# Antibody substitutions against an MpsC domain protein

The target is the Na+-translocating membrane potential-generating system MpsC domain-containing protein from Clostridiaceae.

Target sequence: MSLKGNLEMKISNALMHFEKEEIGRGAEEAMAHIFKDMIIVRLKKVLTPAEKRLAQSPEGRKTIKEFRYMLEDVLRSKLEAIIEDIVKVKVVSIHCDISTKTGEYLMVFVMEKDVESLFKE

Starting antibody Fv, with its heavy (HC) and light (LC) chains each numbered sequentially: VH: EVQLVESGGGLVQPGGSLRLSCAASGFTDDNYSDHWVRQAPGKGLEWVAYINPSIGKTDYADSVKGRFTISADTSKNTAYLQMNSLRAEDTAVYYCSRMVTLRGGYPPIFYWGQGTLVTVSS VL: DIQMTQSPSSLSASVGDRVTITCRASQAILIFLAWYQQKPGKAPKLLIYAASSLQSGVPSRFSGSGSGTDFTLTISSLQPEDFATYYCQSNDSPYTFGQGTKVEIK

The predicted pose of the binder on its target:
């Protein structure tokens, strides 16, 4: 496995674990991609049965997005700490959104430095 | 000025217990890890355990798993090492170290205390 | 667990010599490697972090290089105060130390 792939796997495993421990349910799959100063994480199928029911209406979908946004805001410093512990570079910002159609939670971590440069050889 | 101060070392019989403390002062970062590193007389450095209080993550060297527990009280800026079922080979100077990721740099830097001696003998 | 293997385990050198110490990780650790100097009865002193970044207050005769699994600490012109034991350490969990390299007066 490449150095980049190894680091991406550490990140995806850590965020899968975070989802279980802090949110109370996991994702079916997590994938991480390092691209320059960004770390892009996709968590698949994160909607709860209750959220799937809410997603059937426009009002319910809006409520899900607002809830997830507020939850990320509460947990922001812990998300930053997790990523910084792994890649040893400070997080500048986190950008998240959930798809109520697919149940995919997308996170983008903007890092203080080009993380891809750690394994350029 | 940053400082780490270890305490709680002493003489203890095999099978006994001891709790070490590491008090930190002067640090401004809230994302860090605290480590215990030991050095037996005449031997090299051995990493023992770490805790990152911000994420609740701990890890241990194989030699101490199941016997030692690292913990933290962030309100006191203090890390602890609870050492149980002590053995003669646990005799060492125990150092506390804090790893901090700096803004504008990479990777983190370790800061060190002065160490506290633990002697395990009958 | 990661093993960190230093070479040599000890060496003898004279003041003014160029000294090279190597550290090999059993798994890739990117640039997450630190170098320490330790004198008897003292806590370790950080020399190099991030494989090649010199810590503040450390003389410029110390340098580090490498990435992945193979890392090197170099002392370009050994001084009397440099006779000590040197350790590498992975700065990624587990944070394993190398076994040390003792640099002695010839």

All structures and binding effects described here come from computation rather than measurement.

Trial 1. The substitution is HC Ser54 to Thr, in CDR-H2. The serine only grazes Lys78 and Ala81 on a target helix. Predicted binding is essentially unchanged, so the starting design remains the running best. Threonine keeps a hydroxyl and adds a methyl group, and it rests against Ala81. This small addition at the edge of the interface probably buries too little surface to matter.

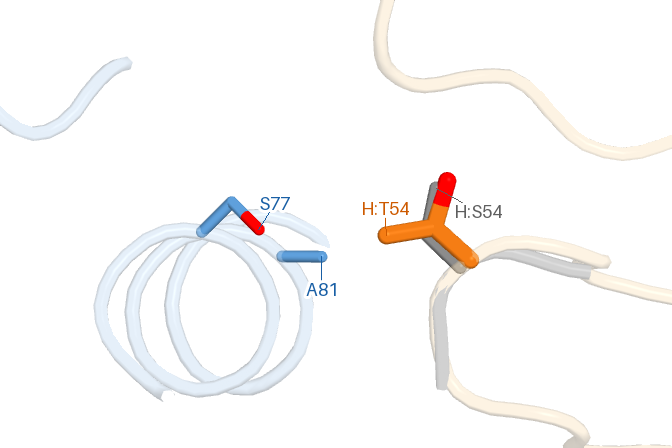
HC Ser54 to Thr near target Ser77 and Ala81, with the old side chain in gray, the new one in orange and the target's residues in blue. In every panel, a dashed line is a polar contact in that particular model; the text follows the consensus of the predictions, so the two can differ.

Trial 2. Two substitutions come together: HC Asn31 to Leu in CDR-H1, and LC Ile31 to Val in CDR-L1. The asparagine lies against target Ala81 and hydrogen bonds to Glu84, while the isoleucine touches target Leu118. The pair is predicted to bind worse and is dropped. Leucine contacts Ala81 and Glu84 without a hydrogen bond, and valine still reaches Leu118. A bulky nonpolar group beside a carboxylate may be unfavorable, or the shorter valine may cover Leu118 less well. The trial cannot separate these possibilities.

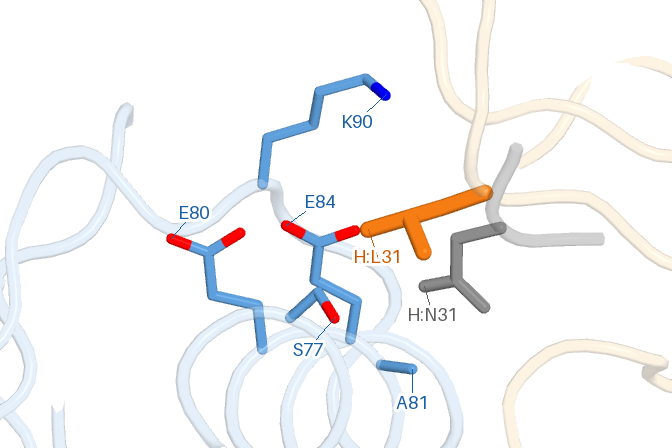
HC Asn31 to Leu, with target Ser77, Glu80, Ala81, Glu84 and Lys90.

Trial 3. HC Pro108 to Ser alters CDR-H3, where the proline ring leans on Lys88 in a target loop. The result is a predicted gain, and this design becomes the running best. The serine itself makes no lasting contact with the target. LC Asp92 moves against Lys88 but loses its salt bridge to Lys10, while HC Thr101 leaves Val89 and LC Leu30 leaves Leu7. These contacts do not readily explain the gain. Proline restricts backbone angles, so removing it may let the loop settle more comfortably.

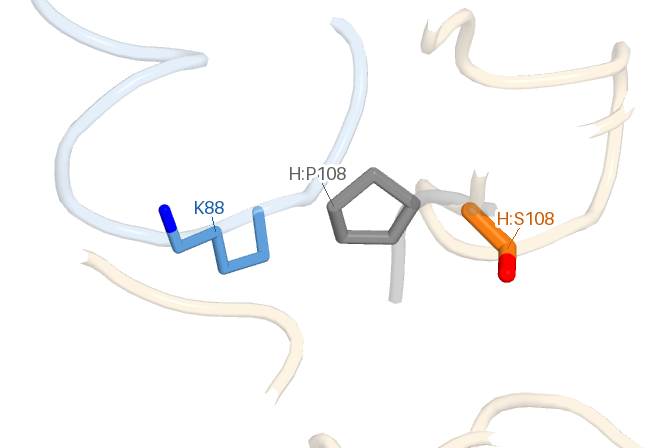
HC Pro108 to Ser, with target Lys88.

Trial 4. Also in CDR-H3, HC Gly104 to Asp replaces a residue whose backbone hydrogen bonds to target Glu112 and Lys113. This is predicted to diminish binding, and the glycine stays. Aspartate loses those bonds and only brushes Glu112, which bonds to the backbone of HC Gly105 instead. HC Pro107 loses contact with Lys88, although the salt bridge from LC Asp92 to Lys10 returns. The likely problem is a negative charge placed beside the negative Glu112, which may push the loop out of position.

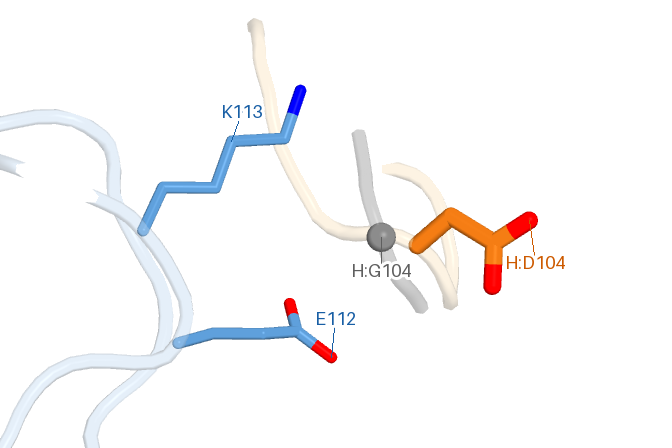
HC Gly104 to Asp, with target Glu112 and Lys113.

Trial 5. HC Gly104 to Gln is combined with HC Tyr106 to Asp. The glycine has its backbone bonds to target Glu112 and Lys113, and the tyrosine lies against Lys113 and Leu118. A large predicted loss follows, and neither substitution is kept. Glutamine retains the backbone bond to Glu112, but aspartate finds no stable partner. HC Pro107 again leaves Lys88, while LC Phe32 gains Val87 and LC Asp92 regains Lys10. Losing the aromatic ring is the more plausible cause, since a short, charged side chain cannot cover the same nonpolar surface, but neither substitution is tested alone.

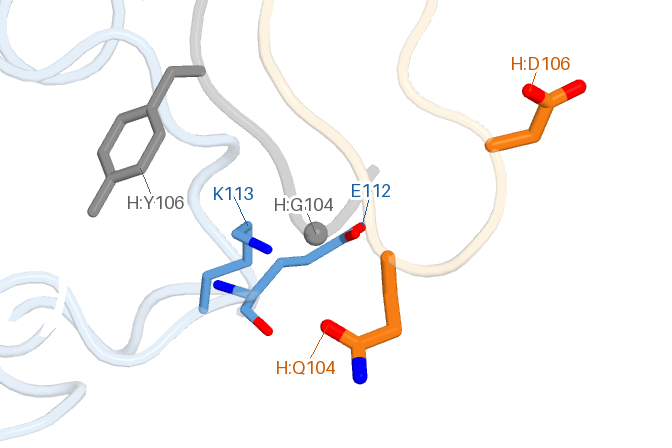
HC Tyr106 to Asp and HC Gly104 to Gln, with target Glu112 and Lys113 and the old binder overlaid on the new pose.

Trial 6. HC Pro107 to Gly changes the CDR-H3 proline that now rests on target Lys88. The design is predicted to bind better and takes over as the running best, carrying HC Ser108 with it. Glycine forms a backbone-to-backbone hydrogen bond with Lys88, and HC Thr101 settles against Lys88 and Val89. HC Gly104 loses its bond to Lys113, and HC Arg103 comes close to the similarly charged Lys90. Unlike proline, glycine has a backbone NH and great freedom of rotation, which probably helps the two main chains meet.

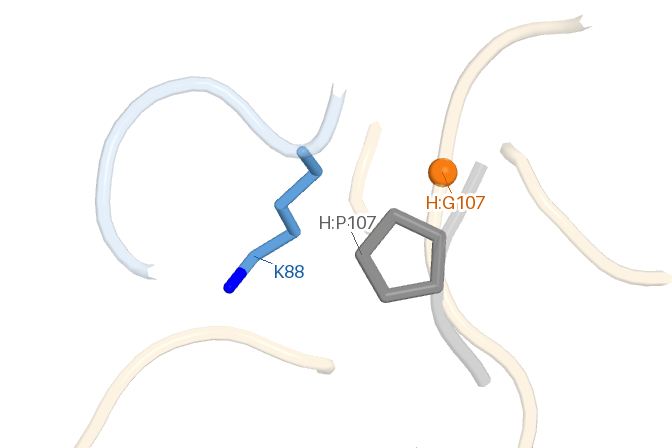
HC Pro107 to Gly, with target Lys88 and the old binder overlaid on the new pose.

Trial 7. The substitution is HC Arg103 to Tyr, in CDR-H3. The arginine touches target Lys90, bringing positive charges close together. There is no clear predicted change, and the running best stands. Tyrosine keeps the contact with Lys90 without the charge. One might expect relief from repulsion, but long, flexible side chains can hold their charged tips in water, so there may be little penalty to remove.

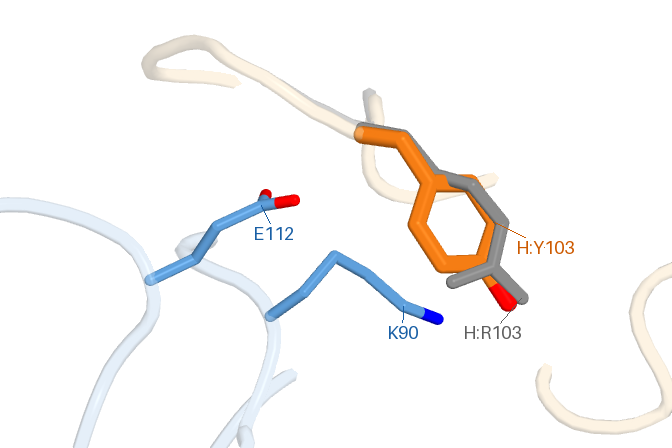
HC Arg103 to Tyr, with target Lys90 and Glu112.

Trial 8. HC Asn31 to Ser shortens the CDR-H1 residue that touches target Ala81 and hydrogen bonds to Glu84. Binding is predicted to stay about level, so asparagine is retained. Serine still bonds to Glu84 but gives up the contact with Ala81. That contact appears to be worth little, at least when a small polar residue takes this place.

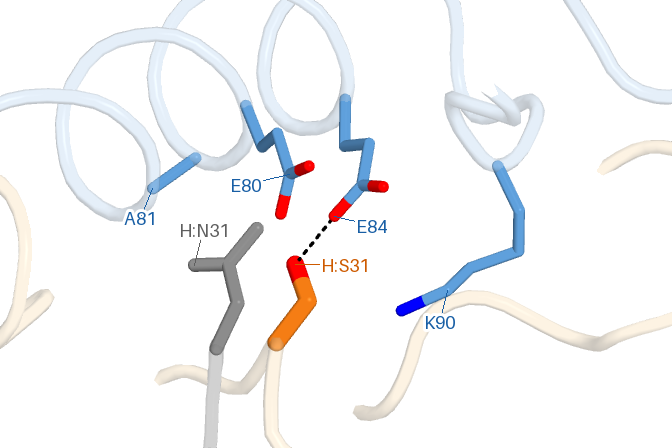
HC Asn31 to Ser, with target Glu80, Ala81, Glu84 and Lys90.

Trial 9. HC Ile55 to Trp in CDR-H2 accompanies LC Phe32 to Trp in CDR-L1. The isoleucine sits against Ala81, Ile82 and Asp85 on the target helix, and the phenylalanine against target Lys88 and Leu118. Together they are predicted to boost binding, and both enter the running best. HC Trp55 contacts Ile82, Asp85 and now Ile86 in place of Ala81, while LC Trp32 keeps the phenylalanine's partners. HC Asn52 gains a hydrogen bond to Asp85 and LC Ala28 meets Leu3, though HC Tyr106 loses some close contact with Ser117. The broad indole rings probably bury more nonpolar surface, but the credit cannot be assigned to either one.

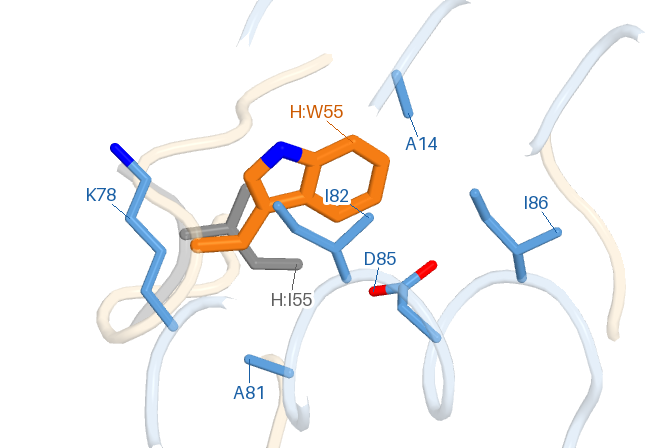
HC Ile55 to Trp, with target Ala14, Lys78, Ala81, Ile82, Asp85 and Ile86.

Trial 10. HC Leu102 to Lys concerns a CDR-H3 residue that has only glancing contact with target Lys90 and Glu112. The prediction hardly moves, and leucine stays. Lysine is just as distant from both and forms no salt bridge with Glu112. A side chain so loosely engaged can apparently switch from nonpolar to charged with little consequence.

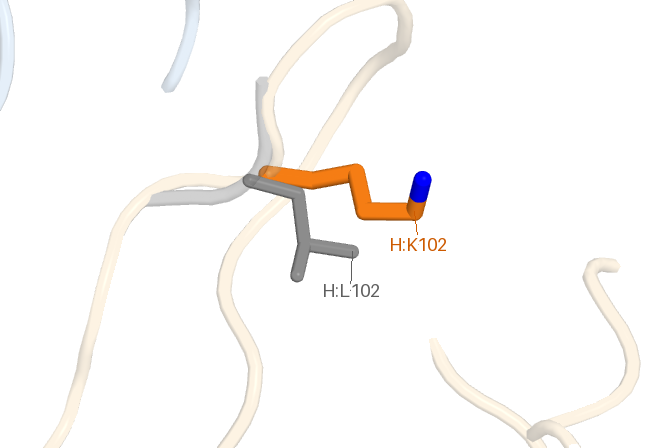
HC Leu102 to Lys, with no target residue near enough to be drawn.

Trial 11. HC Arg103 to Tyr is now paired with LC Asp92 to Ser, in CDR-L3. The arginine lies beside target Lys90, and the aspartate forms salt bridges with target Lys10 and Lys88. The pair is predicted to be roughly neutral and is not adopted. Tyrosine again touches Lys90, serine only skims Lys88, and LC Tyr95 gains a hydrogen bond to Lys88. Since the tyrosine substitution alone was neutral on an earlier design, the salt bridges seem dispensable. Water may weaken them, or the new hydrogen bond may compensate.

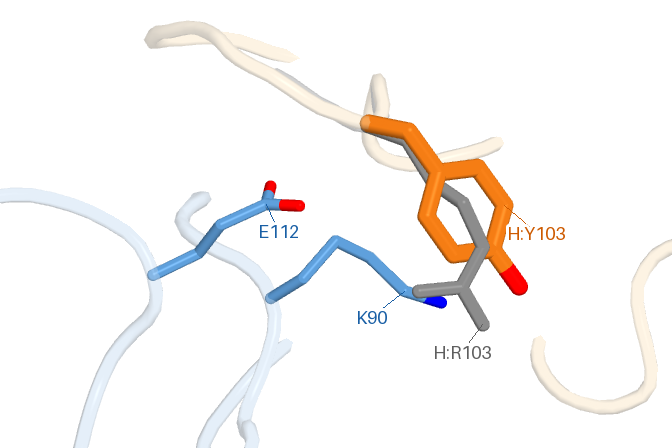
HC Arg103 to Tyr, with target Lys90 and Glu112.

Trial 12. HC Arg103 to Gln puts a neutral amide in place of the positive group next to target Lys90. Predicted binding is again much the same, so the running best keeps arginine. Glutamine makes only faint contact with Lys90 and Glu112. With charged, aromatic and polar residues all faring alike, this side chain probably contributes little.

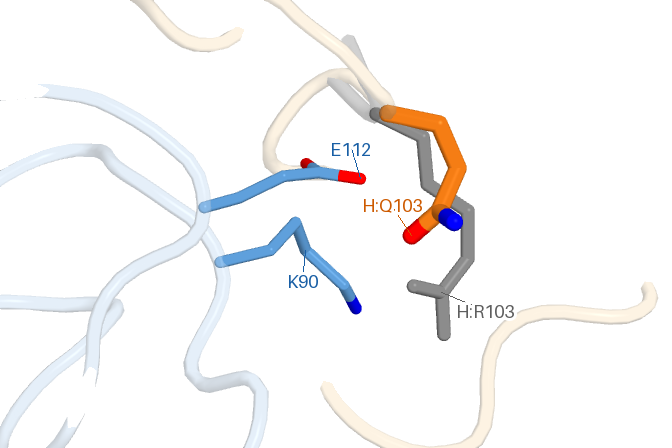
HC Arg103 to Gln, with target Lys90 and Glu112.

Trial 13. HC Asn31 to Ala removes the amide of the residue that bonds to target Glu84 and touches Ala81. The predicted effect is negligible, and the substitution is not carried forward. Alanine keeps the Ala81 contact and loses the hydrogen bond. Serine did the reverse, so neither interaction looks essential by itself. The predicted loss in trial 2 therefore more likely reflects leucine's bulk or the LC valine than the missing bond.

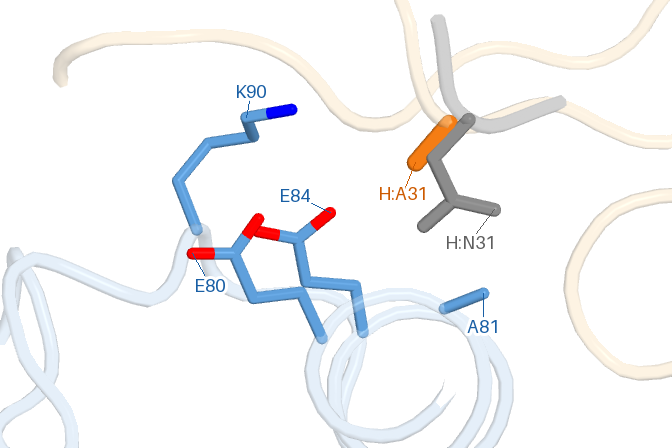
HC Asn31 to Ala, with target Glu80, Ala81, Glu84 and Lys90.

Trial 14. HC Gly104 to Arg adds a long, positive side chain where the backbone hydrogen bonds to target Glu112. No appreciable predicted gain or loss results, and glycine remains. Arginine preserves the backbone bond but makes no salt bridge. There is evidently room for a side chain, which suggests that aspartate's trouble in trial 4 was its charge rather than its size, although the loop has changed since then.

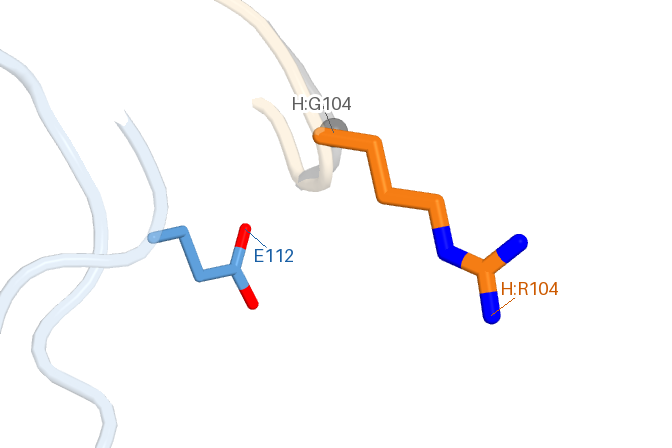
HC Gly104 to Arg, with target Glu112.

The overall best is the design from trial 9, carrying HC Pro108 to Ser, HC Pro107 to Gly, HC Ile55 to Trp and LC Phe32 to Trp. It is predicted to bind far better than the starting antibody, and its interface is modelled with confidence.

Final sequence: VH: EVQLVESGGGLVQPGGSLRLSCAASGFTDDNYSDHWVRQAPGKGLEWVAYINPSWGKTDYADSVKGRFTISADTSKNTAYLQMNSLRAEDTAVYYCSRMVTLRGGYGSIFYWGQGTLVTVSS VL: DIQMTQSPSSLSASVGDRVTITCRASQAILIWLAWYQQKPGKAPKLLIYAASSLQSGVPSRFSGSGSGTDFTLTISSLQPEDFATYYCQSNDSPYTFGQGTKVEIK

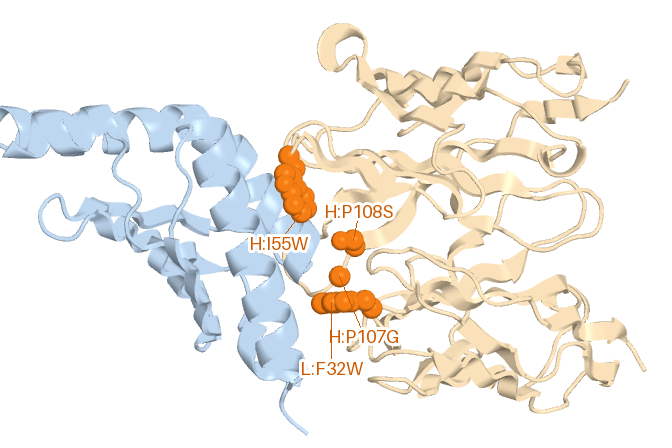
The final complex, with the target in pale blue, the binder in pale orange and the side chains that differ from the start as orange spheres.

Against this target, the predictions favor a CDR-H3 that can bring its main chain up to the target's loops. Glycine at HC 107 bonds to the backbone of Lys88, serine at HC 108 is preferred to proline, and HC Thr101 lies along Lys88, Val89 and Lys90. At HC 104, the backbone bond to Glu112 survives with either glycine or arginine.

The predictions also favor large aromatic side chains over the nonpolar patches. HC Trp55 covers Ile82 and Ile86, and LC Trp32 spans Lys88 and Leu118, though their benefit is known only as a pair. HC Tyr106 meets Val89, Lys113 and Leu118 and hydrogen bonds to Ser117 and the Asp114 backbone. LC Leu30 and LC Ile31 extend the nonpolar cover over Leu3, Phe119 and Leu118.

HC 54, 102 and 103 and LC 92 appear tolerant, and HC 31 accepts small residues. The predictions argue against proline at HC 107 or 108 and aspartate at HC 104. On the weaker evidence of paired substitutions, they also discourage trading HC Tyr106 for aspartate, or combining leucine at HC 31 with valine at LC 31.